Antibody mutations at the surface of ribonuclease VapC9

The target, ribonuclease VapC9: MTYAILDTNFILSCIRKKIDFFNDIKMMGLKIIIPIQVLDEVRRLSMTAKGKFKDEARLALSLMEKNEFKRVDLYMKNVDNGIVKIAEDNRSYIVATLDREIKNKIKNRKLVIRGEKELEIV

The starting antibody Fv: VH: EVQLVESGGGLVQPGGSLRLSCVASGLTFGIYANSWVRQAPGKGLEWVSAISGDGSSTYYSDSVKGRFTISRDSSMNTLYLQMDSLRVEDTAVYFCARHSPVLYDKYGILTIYIEYWGQGTLVTVSS VL: QSVVTQPPSVSAAPGQKVTISCSGGSFDSGSGFVSWYQQLPGTAPKLLIYDNDDRASGIPDRFSGSKSGTSATLDITGLQTGDEADYYCGTLDRTTGRWVFGGGTKLTVL

Predicted structure:
Amino acid sequence: MTYAILDTNFILSCIRKKIDFFNDIKMMGLKIIIPIQVLDEVRRLSMTAKGKFKDEARLALSLMEKNEFKRVDLYMKNVDNGIVKIAEDNRSYIVATLDREIKNKIKNRKLVIRGEKELEIV
Amino acid sequence: EVQLVESGGGLVQPGGSLRLSCVASGLTFGIYANSWVRQAPGKGLEWVSAISGDGSSTYYSDSVKGRFTISRDSSMNTLYLQMDSLRVEDTAVYFCARHSPVLYDKYGILTIYIEYWGQGTLVTVSS
Amino acid sequence: QSVVTQPPSVSAAPGQKVTISCSGGSFDSGSGFVSWYQQLPGTAPKLLIYDNDDRASGIPDRFSGSKSGTSATLDITGLQTGDEADYYCGTLDRTTGRWVFGGGTKLTVL
């Protein structure tokens, strides 16, 4: 079974659009990896962001507690560079990102949000 | 393309030394555990040695401990095996291996496997 | 160290099913993870199965893995002559941090 590795903006955008990405990714036959650095970023936002963004981060953490995924250490503070690096080294990983710069740097398949509520592998 | 290419094998007398090298292209050794695995003629796979993803820990089978030293050079993307005090029973094809990323489940239990293999280099220890 | 046991050989006719077992002290409890490797004659090993039951990229679904208690199995259905190879299970011994392979199983397709 293939892994999808998720970045922070993908997770938060799914929350904002009310996409159940844990269930939807599972239904695509994929397993989930969330980098430890992404988890740390969501935790930081849950404590320091304002208004709706704080609520989105808190909901993301709550969903993570209820769902199965694996964790990986990127060994980098720069999450974007870490994701590019692990994607280059693991060509079977599908990369769930909205970041155009990440998408342009990798050859892996990408998991994207299509329209308002759907996930698509491209 | 992903490749692991071993070199440094050859014929050596008992008590001699060899240094094996493995150069990676299309992937890196850094942050991943790396192993040497050997296979004597007509025999099964035998794990020899590993180095952890951060390079802080090294591991050896009892058959080679004290005689072999694993190391790597991240700047040259190269894994090494220094083999000293070689014995006839060390005769084998030596494979370079890169493990998967270390993944942790929600209980903190790690999973790891060997994802990429080189084609091997032959070491013959004979008088 | 822990000994990981496999049958030394198995055989079956084309189109049939074989099961290759893997067991030993390194699998105690069932919390560990097993991977399986195929070595075709004269070649390097390659990954078939990881995390007990996940197929590596490009591996057909007639190869499947499972783990129950202290043992793991590799099932191969629809046997083809190209499946003749040596098969190895592998696992990490968590108490020592050392990798361990099973002794290997030679598959013959008759």
């Amino acid at each position: 079974m293939t892994y999808a590795i998720l970045d922070t903006n993908f997770i938060l955008s799914c929350i904002r659009k009310k996409i159940d990405f844990f269930n939807d990714i599972k239904m695509m036959g994929l397993k989930i990896i969330i980098p430890i650095q992404v988890l740390d970023e969501v935790r930081r936002l849950s404590m320091t962001a304002k208004g709706k963004f704080k609520d989105e981060a808190r909901l993301a953490l709550s969903l993570m507690e209820k769902n199965e995924f694996k964790r990986v250490d990127l060994y980098m503070k720069n999450v974007d560079n870490g994701i590019v690096k692990i994607a280059e080294d693991n060509r079977s990983y599908i990369v769930a990102t909205l970041d155009r710069e990440i998408k342009n740097k990798i050859k892996n398949r990408k998991l994207v949000i299509r329209g308002e509520k759907e996930l698509e592998i491209v | 393309e992903v490749q692991l290419v071993e070199s440094g094998g050859g014929l050596v007398q008992p008590g001699g030394s060899l240094r094996l090298s493995c150069v990676a292209s299309g992937l890196t050794f850094g942050i991943y555990a790396n192993s040497w695995v050997r296979q004597a003629p007509g025999k099964g796979l035998e794990w020899v040695s590993a180095i952890s993803g951060d390079g802080s820990s090294t591991y050896y089978s009892d058959s080679v401990k004290g005689r072999f030293t694993i190391s790597r050079d991240s700047s040259m993307n190269t894994l090494y095996l220094q083999m000293d005090s070689l014995r006839v029973e060390d005769t084998a094809v030596y494979f370079c291996a890169r493990h998967s990323p270390v993944l942790y489940d929600k209980y903190g239990i790690l999973t790891i496997y060997i994802e990429y293999w080189g084609q091997g280099t032959l070491v013959t220890v004979s008088s | 160290q822990s000994v990981v046991t496999q049958p030394p050989s198995v055989s079956a006719a084309p189109g049939q099913k074989v099961t290759i077992s893997c067991s030993g002290g390194s699998f105690d409890s069932g919390s560990g993870f097993v991977s399986w490797y195929q070595q075709l004659p004269g070649t390097a090993p390659k990954l078939l199965i990881y995390d007990n039951d996940d197929r590596a990229s490009g591996i057909p679904d007639r190869f499947s893995g499972s783990k129950s208690g202290t043992s793991a199995t590799l099932d191969i259905t629809g046997l083809q002559t190209g499946d003749e190879a040596d098969y190895y299970c592998g696992t990490l011994d968590r108490t020592t941090g050392r990798w361990v392979f099973g002794g290997g199983t030679k598959l013959t397709v008759l």

The site spans target strands (Tyr3, Lys31, Ile33, Lys70 to Val72), a helix (Lys85 to Asp89) and nearby loops (Met1, Glu68, Tyr75, Asn90). Heavy-chain CDR-H3 lies across the strands, CDR-H1 meets the helix, and the light chain approaches Met1, Tyr3 and Lys31. Numbering is sequential along each chain rather than following an antibody scheme. Every structure and outcome here is computed, not measured. Each candidate is made from and compared with the baseline, the best design up to that point.

1. Heavy-chain Lys106, in CDR-H3, packs against target Glu68 and forms a salt bridge with it. What verdict describes the predicted effect of Lys106→Val on binding? None. Valine keeps the packing without the charge pair, suggesting that the salt bridge adds little. The baseline stays.

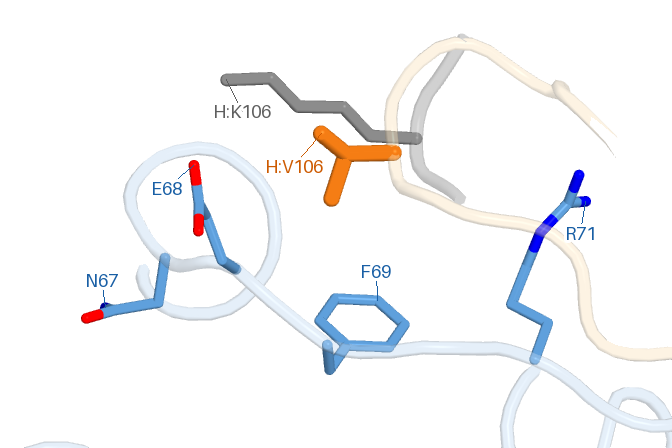
Heavy-chain Lys106→Val near target Glu68 and Arg71, with the old side chain gray, the new one orange and target residues blue. In every panel, a dashed line is a polar contact in that particular model; only those that persist from model to model count as bonds in the text.

2. Heavy-chain Ile31, in CDR-H1, rests against target Tyr75. Is Ile31→Tyr predicted to improve binding, or is it a liability? It improves binding. Tyrosine reaches target Met76 and Lys85 as well as Tyr75, and heavy-chain Asp105 gains a backbone hydrogen bond to target Arg71. The wider reach may help, as may removing a side chain that branches close to the backbone. This candidate becomes the baseline.

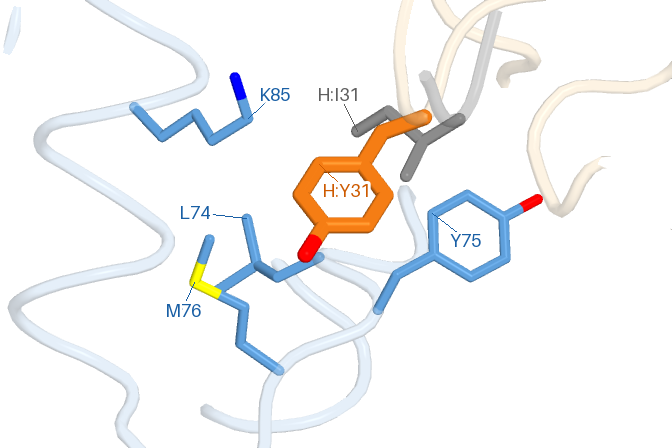
Heavy-chain Ile31→Tyr beside target Tyr75, Met76 and Lys85.

3. Heavy-chain Val102, in CDR-H3, only grazes target Arg71 and Val72. Is predicted binding better after Val102→Ala, or not? Better, yes. Alanine is just as peripheral, but heavy-chain Asp54 now packs against target Tyr75, while heavy-chain Thr28 and Arg98 each lose a hydrogen bond to target Asp89. These shifts do not clearly explain the gain; a smaller residue may let the loop settle. Ala102 is carried forward.

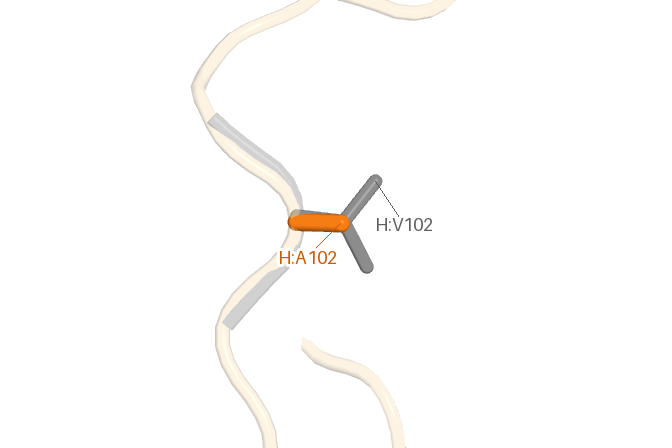
Heavy-chain Val102→Ala, with no target residue near enough to appear.

4. Heavy-chain Tyr31 lies against target Tyr75, Met76 and Lys85. What is the predicted binding consequence of Tyr31→Val? Decline. Valine reaches only Tyr75, and heavy-chain Thr28 stops packing on target Lys85. New polar contacts to target Asn90 and Lys70 do not compensate. Valine is β-branched like the original isoleucine, a shape that may fit poorly here. Tyr31 stays.

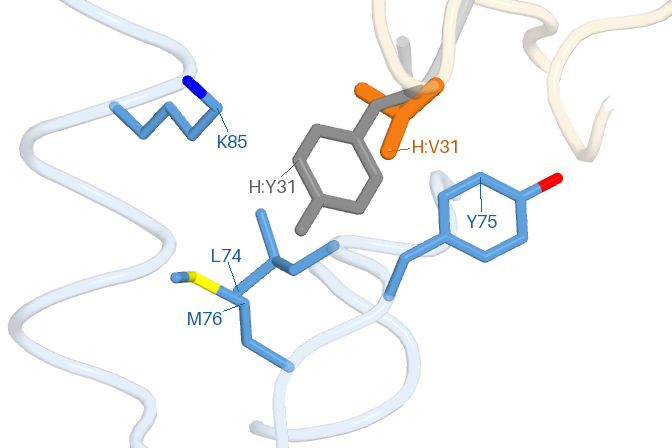
Heavy-chain Tyr31→Val beside target Tyr75, Met76 and Lys85.

5. Heavy-chain Asp54, in CDR-H2, packs against target Tyr75, and heavy-chain Thr111, in CDR-H3, brushes target Lys70. Does Asp54→Ser + Thr111→Asp improve predicted binding, or is it a liability? It improves binding. Ser54 keeps the Tyr75 contact, and Asp111 packs against Lys70 and forms a salt bridge with it. Light-chain Phe33 and Asp51 also engage Lys70, by packing and a salt bridge respectively, though heavy-chain Thr28 loses its packing on target Lys85. Surrounding a lysine with acidic partners plausibly helps, but neither mutation is tested alone. Both enter the baseline.

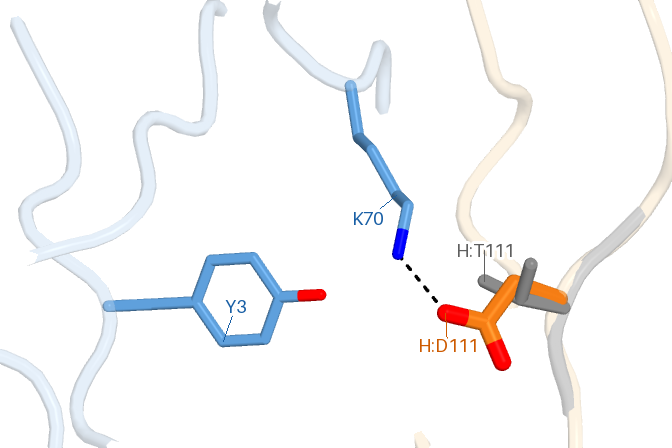
Heavy-chain Thr111→Asp near target Tyr3 and Lys70.

6. Heavy-chain Pro101, in CDR-H3, sits against target Asn90. Is binding expected to be better after Pro101→Thr, or not? No, it's worse. Threonine hydrogen-bonds to target Asn90 and Tyr93, but proline's packing and backbone rigidity are probably worth more. Pro101 is retained.

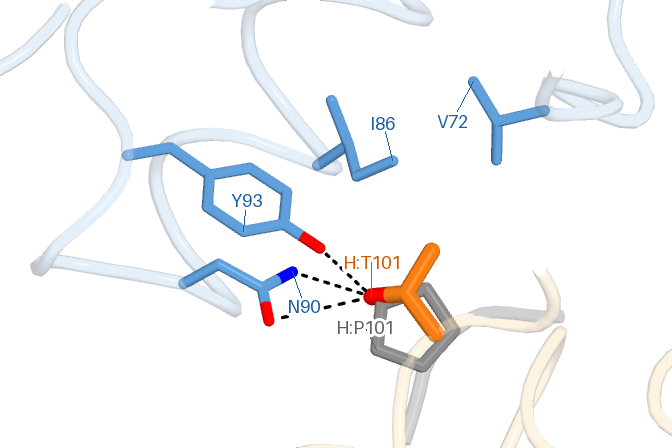
Heavy-chain Pro101→Thr near target Asn90 and Tyr93.

7. Heavy-chain Lys106 packs and pairs with target Glu68, while heavy-chain Glu115, also in CDR-H3, skims target Asn90. What verdict sums up the modelled effect of Lys106→Arg + Glu115→Gln on binding? None. Arginine leaves Glu68 and hydrogen-bonds to the backbone of target Glu65, and Gln115 remains marginal. Again the Glu68 salt bridge appears dispensable. Neither mutation is kept.

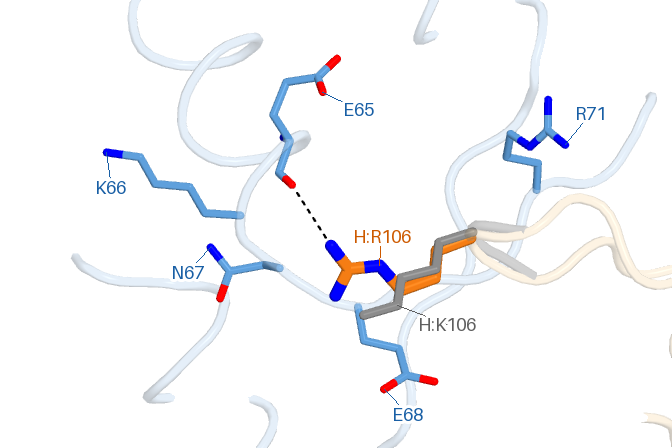
Heavy-chain Lys106→Arg near target Glu65 and Glu68.

8. Heavy-chain Tyr104, in CDR-H3, makes a backbone-to-backbone hydrogen bond with target Arg71. Is Tyr104→Trp predicted to improve binding, or is it a liability? Neither; it's neutral. Tryptophan preserves the bond and packs against target Ile36, Arg71 and Val72. Heavy-chain Lys106 and Asp111, however, lose their packing on target Glu68 and Lys70, so gains and losses may cancel. The baseline is unchanged.

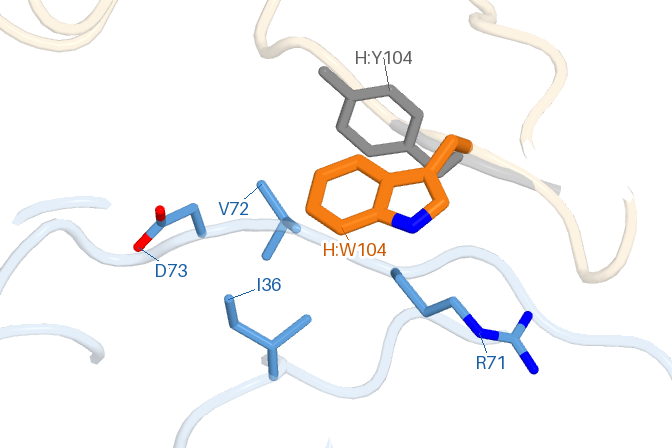
Heavy-chain Tyr104→Trp beside target Ile36, Arg71 and Val72.

9. Heavy-chain Tyr104 still holds target Arg71 through its backbone. Is predicted binding better after Tyr104→Asn, or not? No, it's far worse. The candidate cannot be placed on the target reliably, so its contacts are unknown. Asparagine could in principle make the same backbone bond, which suggests that a large aromatic side chain helps hold the loop in position. Tyr104 stays.

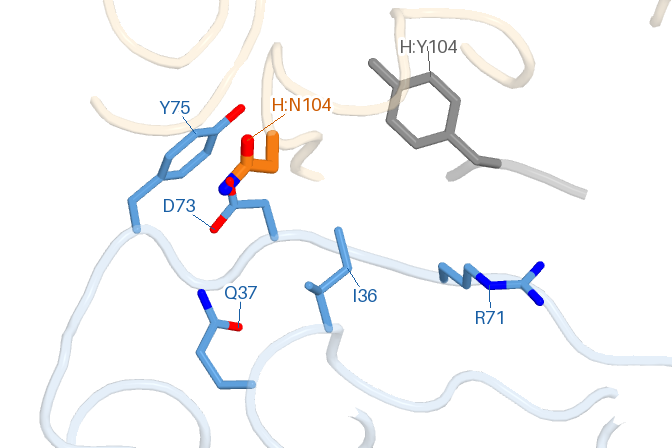
Heavy-chain Tyr104→Asn, overlaid on the baseline's pose, near target Ile36, Arg71 and Asp73.

10. Heavy-chain Ser54 touches target Tyr75. Which word captures the predicted binding consequence of Ser54→Trp? Decline. Tryptophan also packs against Tyr75, but heavy-chain Thr28 loses its hydrogen bond to target Lys85, and light-chain Asp54 lets go of target Met1. Such distant losses suggest that the bulky ring shifts the whole antibody. Ser54 is retained.

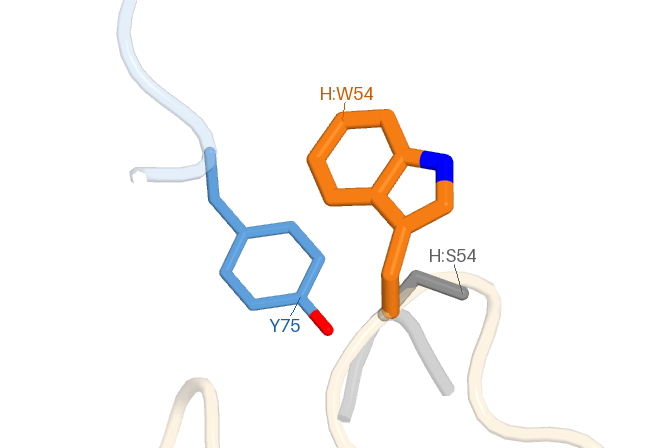
Heavy-chain Ser54→Trp next to target Tyr75.

11. Heavy-chain Gly108, in CDR-H3, has no consistent contact with the target. Does Gly108→Asn improve modelled binding, or is it a liability? Neither; it makes little difference. Asparagine hydrogen-bonds to target Arg71 and heavy-chain Pro101 gains packing on target Ile86, while heavy-chain Ser54 leaves target Tyr75. The new bond may do little more than replace one to water. The baseline stands.

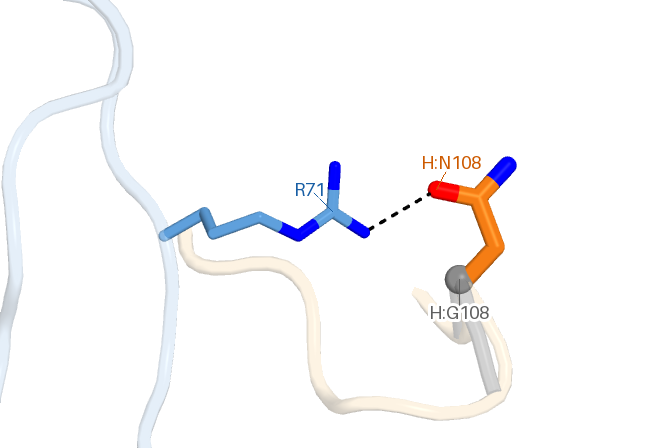
Heavy-chain Gly108→Asn near target Arg71.

12. Heavy-chain Ser54 rests on target Tyr75, and heavy-chain Ala102 lies at the fringe of target Arg71 and Val72. Is predicted binding better after Ser54→Asp + Ala102→Trp, or not? No, it's much worse. Both positions keep essentially the same contacts, leaving the drop unexplained. Tryptophan may crowd CDR-H3, consistent with alanine outperforming valine, but the restored aspartate could share the blame. Both mutations are dropped.

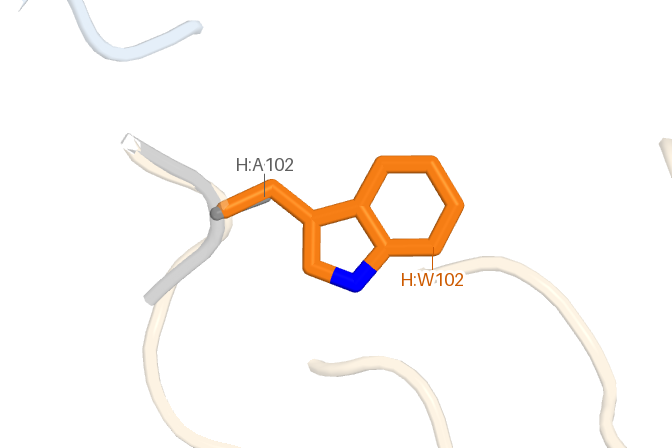
Heavy-chain Ala102→Trp, with no target residue within drawing range.

13. Light-chain Gly97, in CDR-L3, makes no lasting target contact. What effect is Gly97→Leu predicted to have on binding? None. Leucine finds no steady partner either, so the position probably lies outside the interface. The baseline stays.

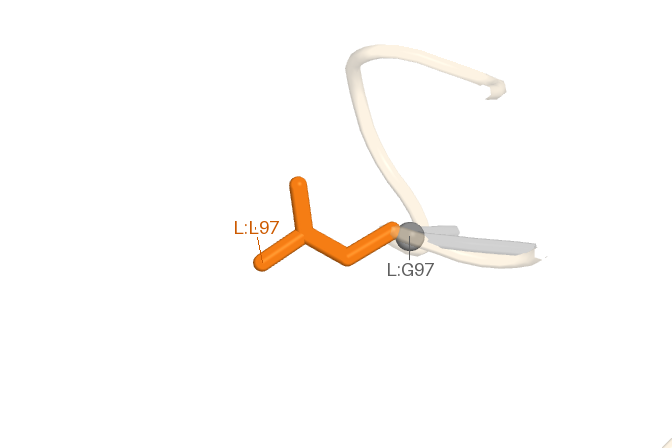
Light-chain Gly97→Leu, with no target residue close enough to show.

14. Heavy-chain Tyr31 spans target Tyr75, Met76 and Lys85. Is Tyr31→Asn expected to improve binding, or is it a liability? Neither; it's neutral. Asparagine touches only Tyr75, heavy-chain Thr28 loses its hydrogen bond to target Lys85, and heavy-chain Lys106 stops packing on target Glu68. Tyrosine's reach therefore cannot fully explain its earlier advantage. Asparagine, like tyrosine, lacks the β-branch of isoleucine and valine, which may matter more. Tyr31 is kept.

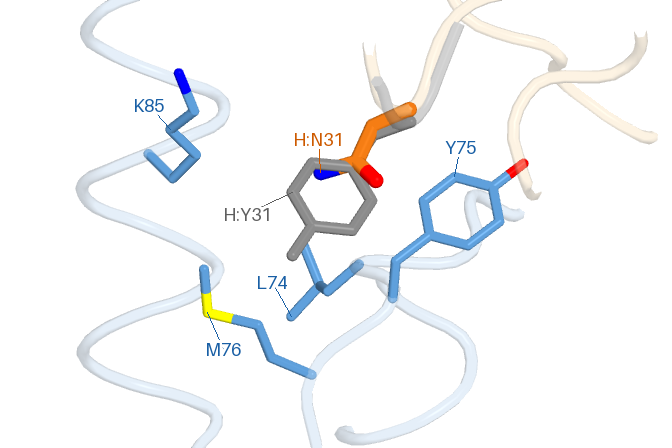
Heavy-chain Tyr31→Asn beside target Tyr75, Met76 and Lys85.

15. Heavy-chain Leu103, in CDR-H3, nestles among target Tyr3, Ile33, Lys70 and Val72. Is modelled binding better after Leu103→Phe, or not? Not better; about the same. Phenylalanine keeps these contacts except Tyr3. Heavy-chain Ala102 gains a backbone hydrogen bond with target Asp73 and packing on Tyr75, heavy-chain Pro101 trades target Asn90 for Ile86, and heavy-chain Lys106 and Asp111 lose packing. This largely nonpolar patch seems to accept either hydrophobic side chain as the loop adjusts. Leu103 stays.

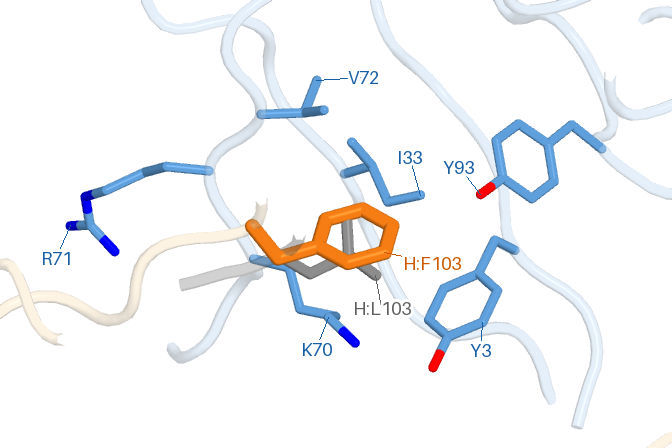
Heavy-chain Leu103→Phe among target Tyr3, Ile33, Lys70 and Val72.

The best design overall is candidate 5, carrying heavy-chain Ile31→Tyr + Asp54→Ser + Val102→Ala + Thr111→Asp. It is predicted to bind far better than the starting antibody, and its interface is modelled with confidence.

Its sequence: VH: EVQLVESGGGLVQPGGSLRLSCVASGLTFGYYANSWVRQAPGKGLEWVSAISGSGSSTYYSDSVKGRFTISRDSSMNTLYLQMDSLRVEDTAVYFCARHSPALYDKYGILDIYIEYWGQGTLVTVSS VL: QSVVTQPPSVSAAPGQKVTISCSGGSFDSGSGFVSWYQQLPGTAPKLLIYDNDDRASGIPDRFSGSKSGTSATLDITGLQTGDEADYYCGTLDRTTGRWVFGGGTKLTVL

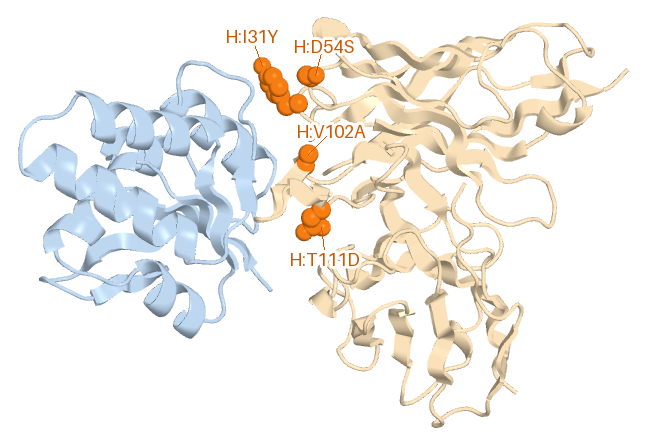
The final complex, with the target pale blue, the antibody pale orange and side chains that differ from the start as orange spheres.

Against VapC9, the predictions favor a heavy-chain CDR-H3 with proline at 101, a small residue at 102, leucine or phenylalanine at 103 on the patch around target Ile33 and Val72, and a large aromatic at 104, whose backbone pairs with target Arg71. Near target Tyr75, they favor tyrosine or asparagine at heavy-chain 31. Heavy-chain Ser54 and Asp111 are favored as a pair, the latter joining light-chain Asp51 at target Lys70.

Heavy-chain Tyr32 at target Asp89 and Asn90, light-chain Tyr50 at target Met1, and light-chain Asp51 and Asp54 at target Lys31 also support the modelled interface, though none is varied. Heavy-chain 106 and 108 and light-chain 97 tolerate the changes tried. In the heavy chain, the predictions argue against β-branched residues at 31, threonine at 101, asparagine at 104, and tryptophan at 54 or, less certainly, 102.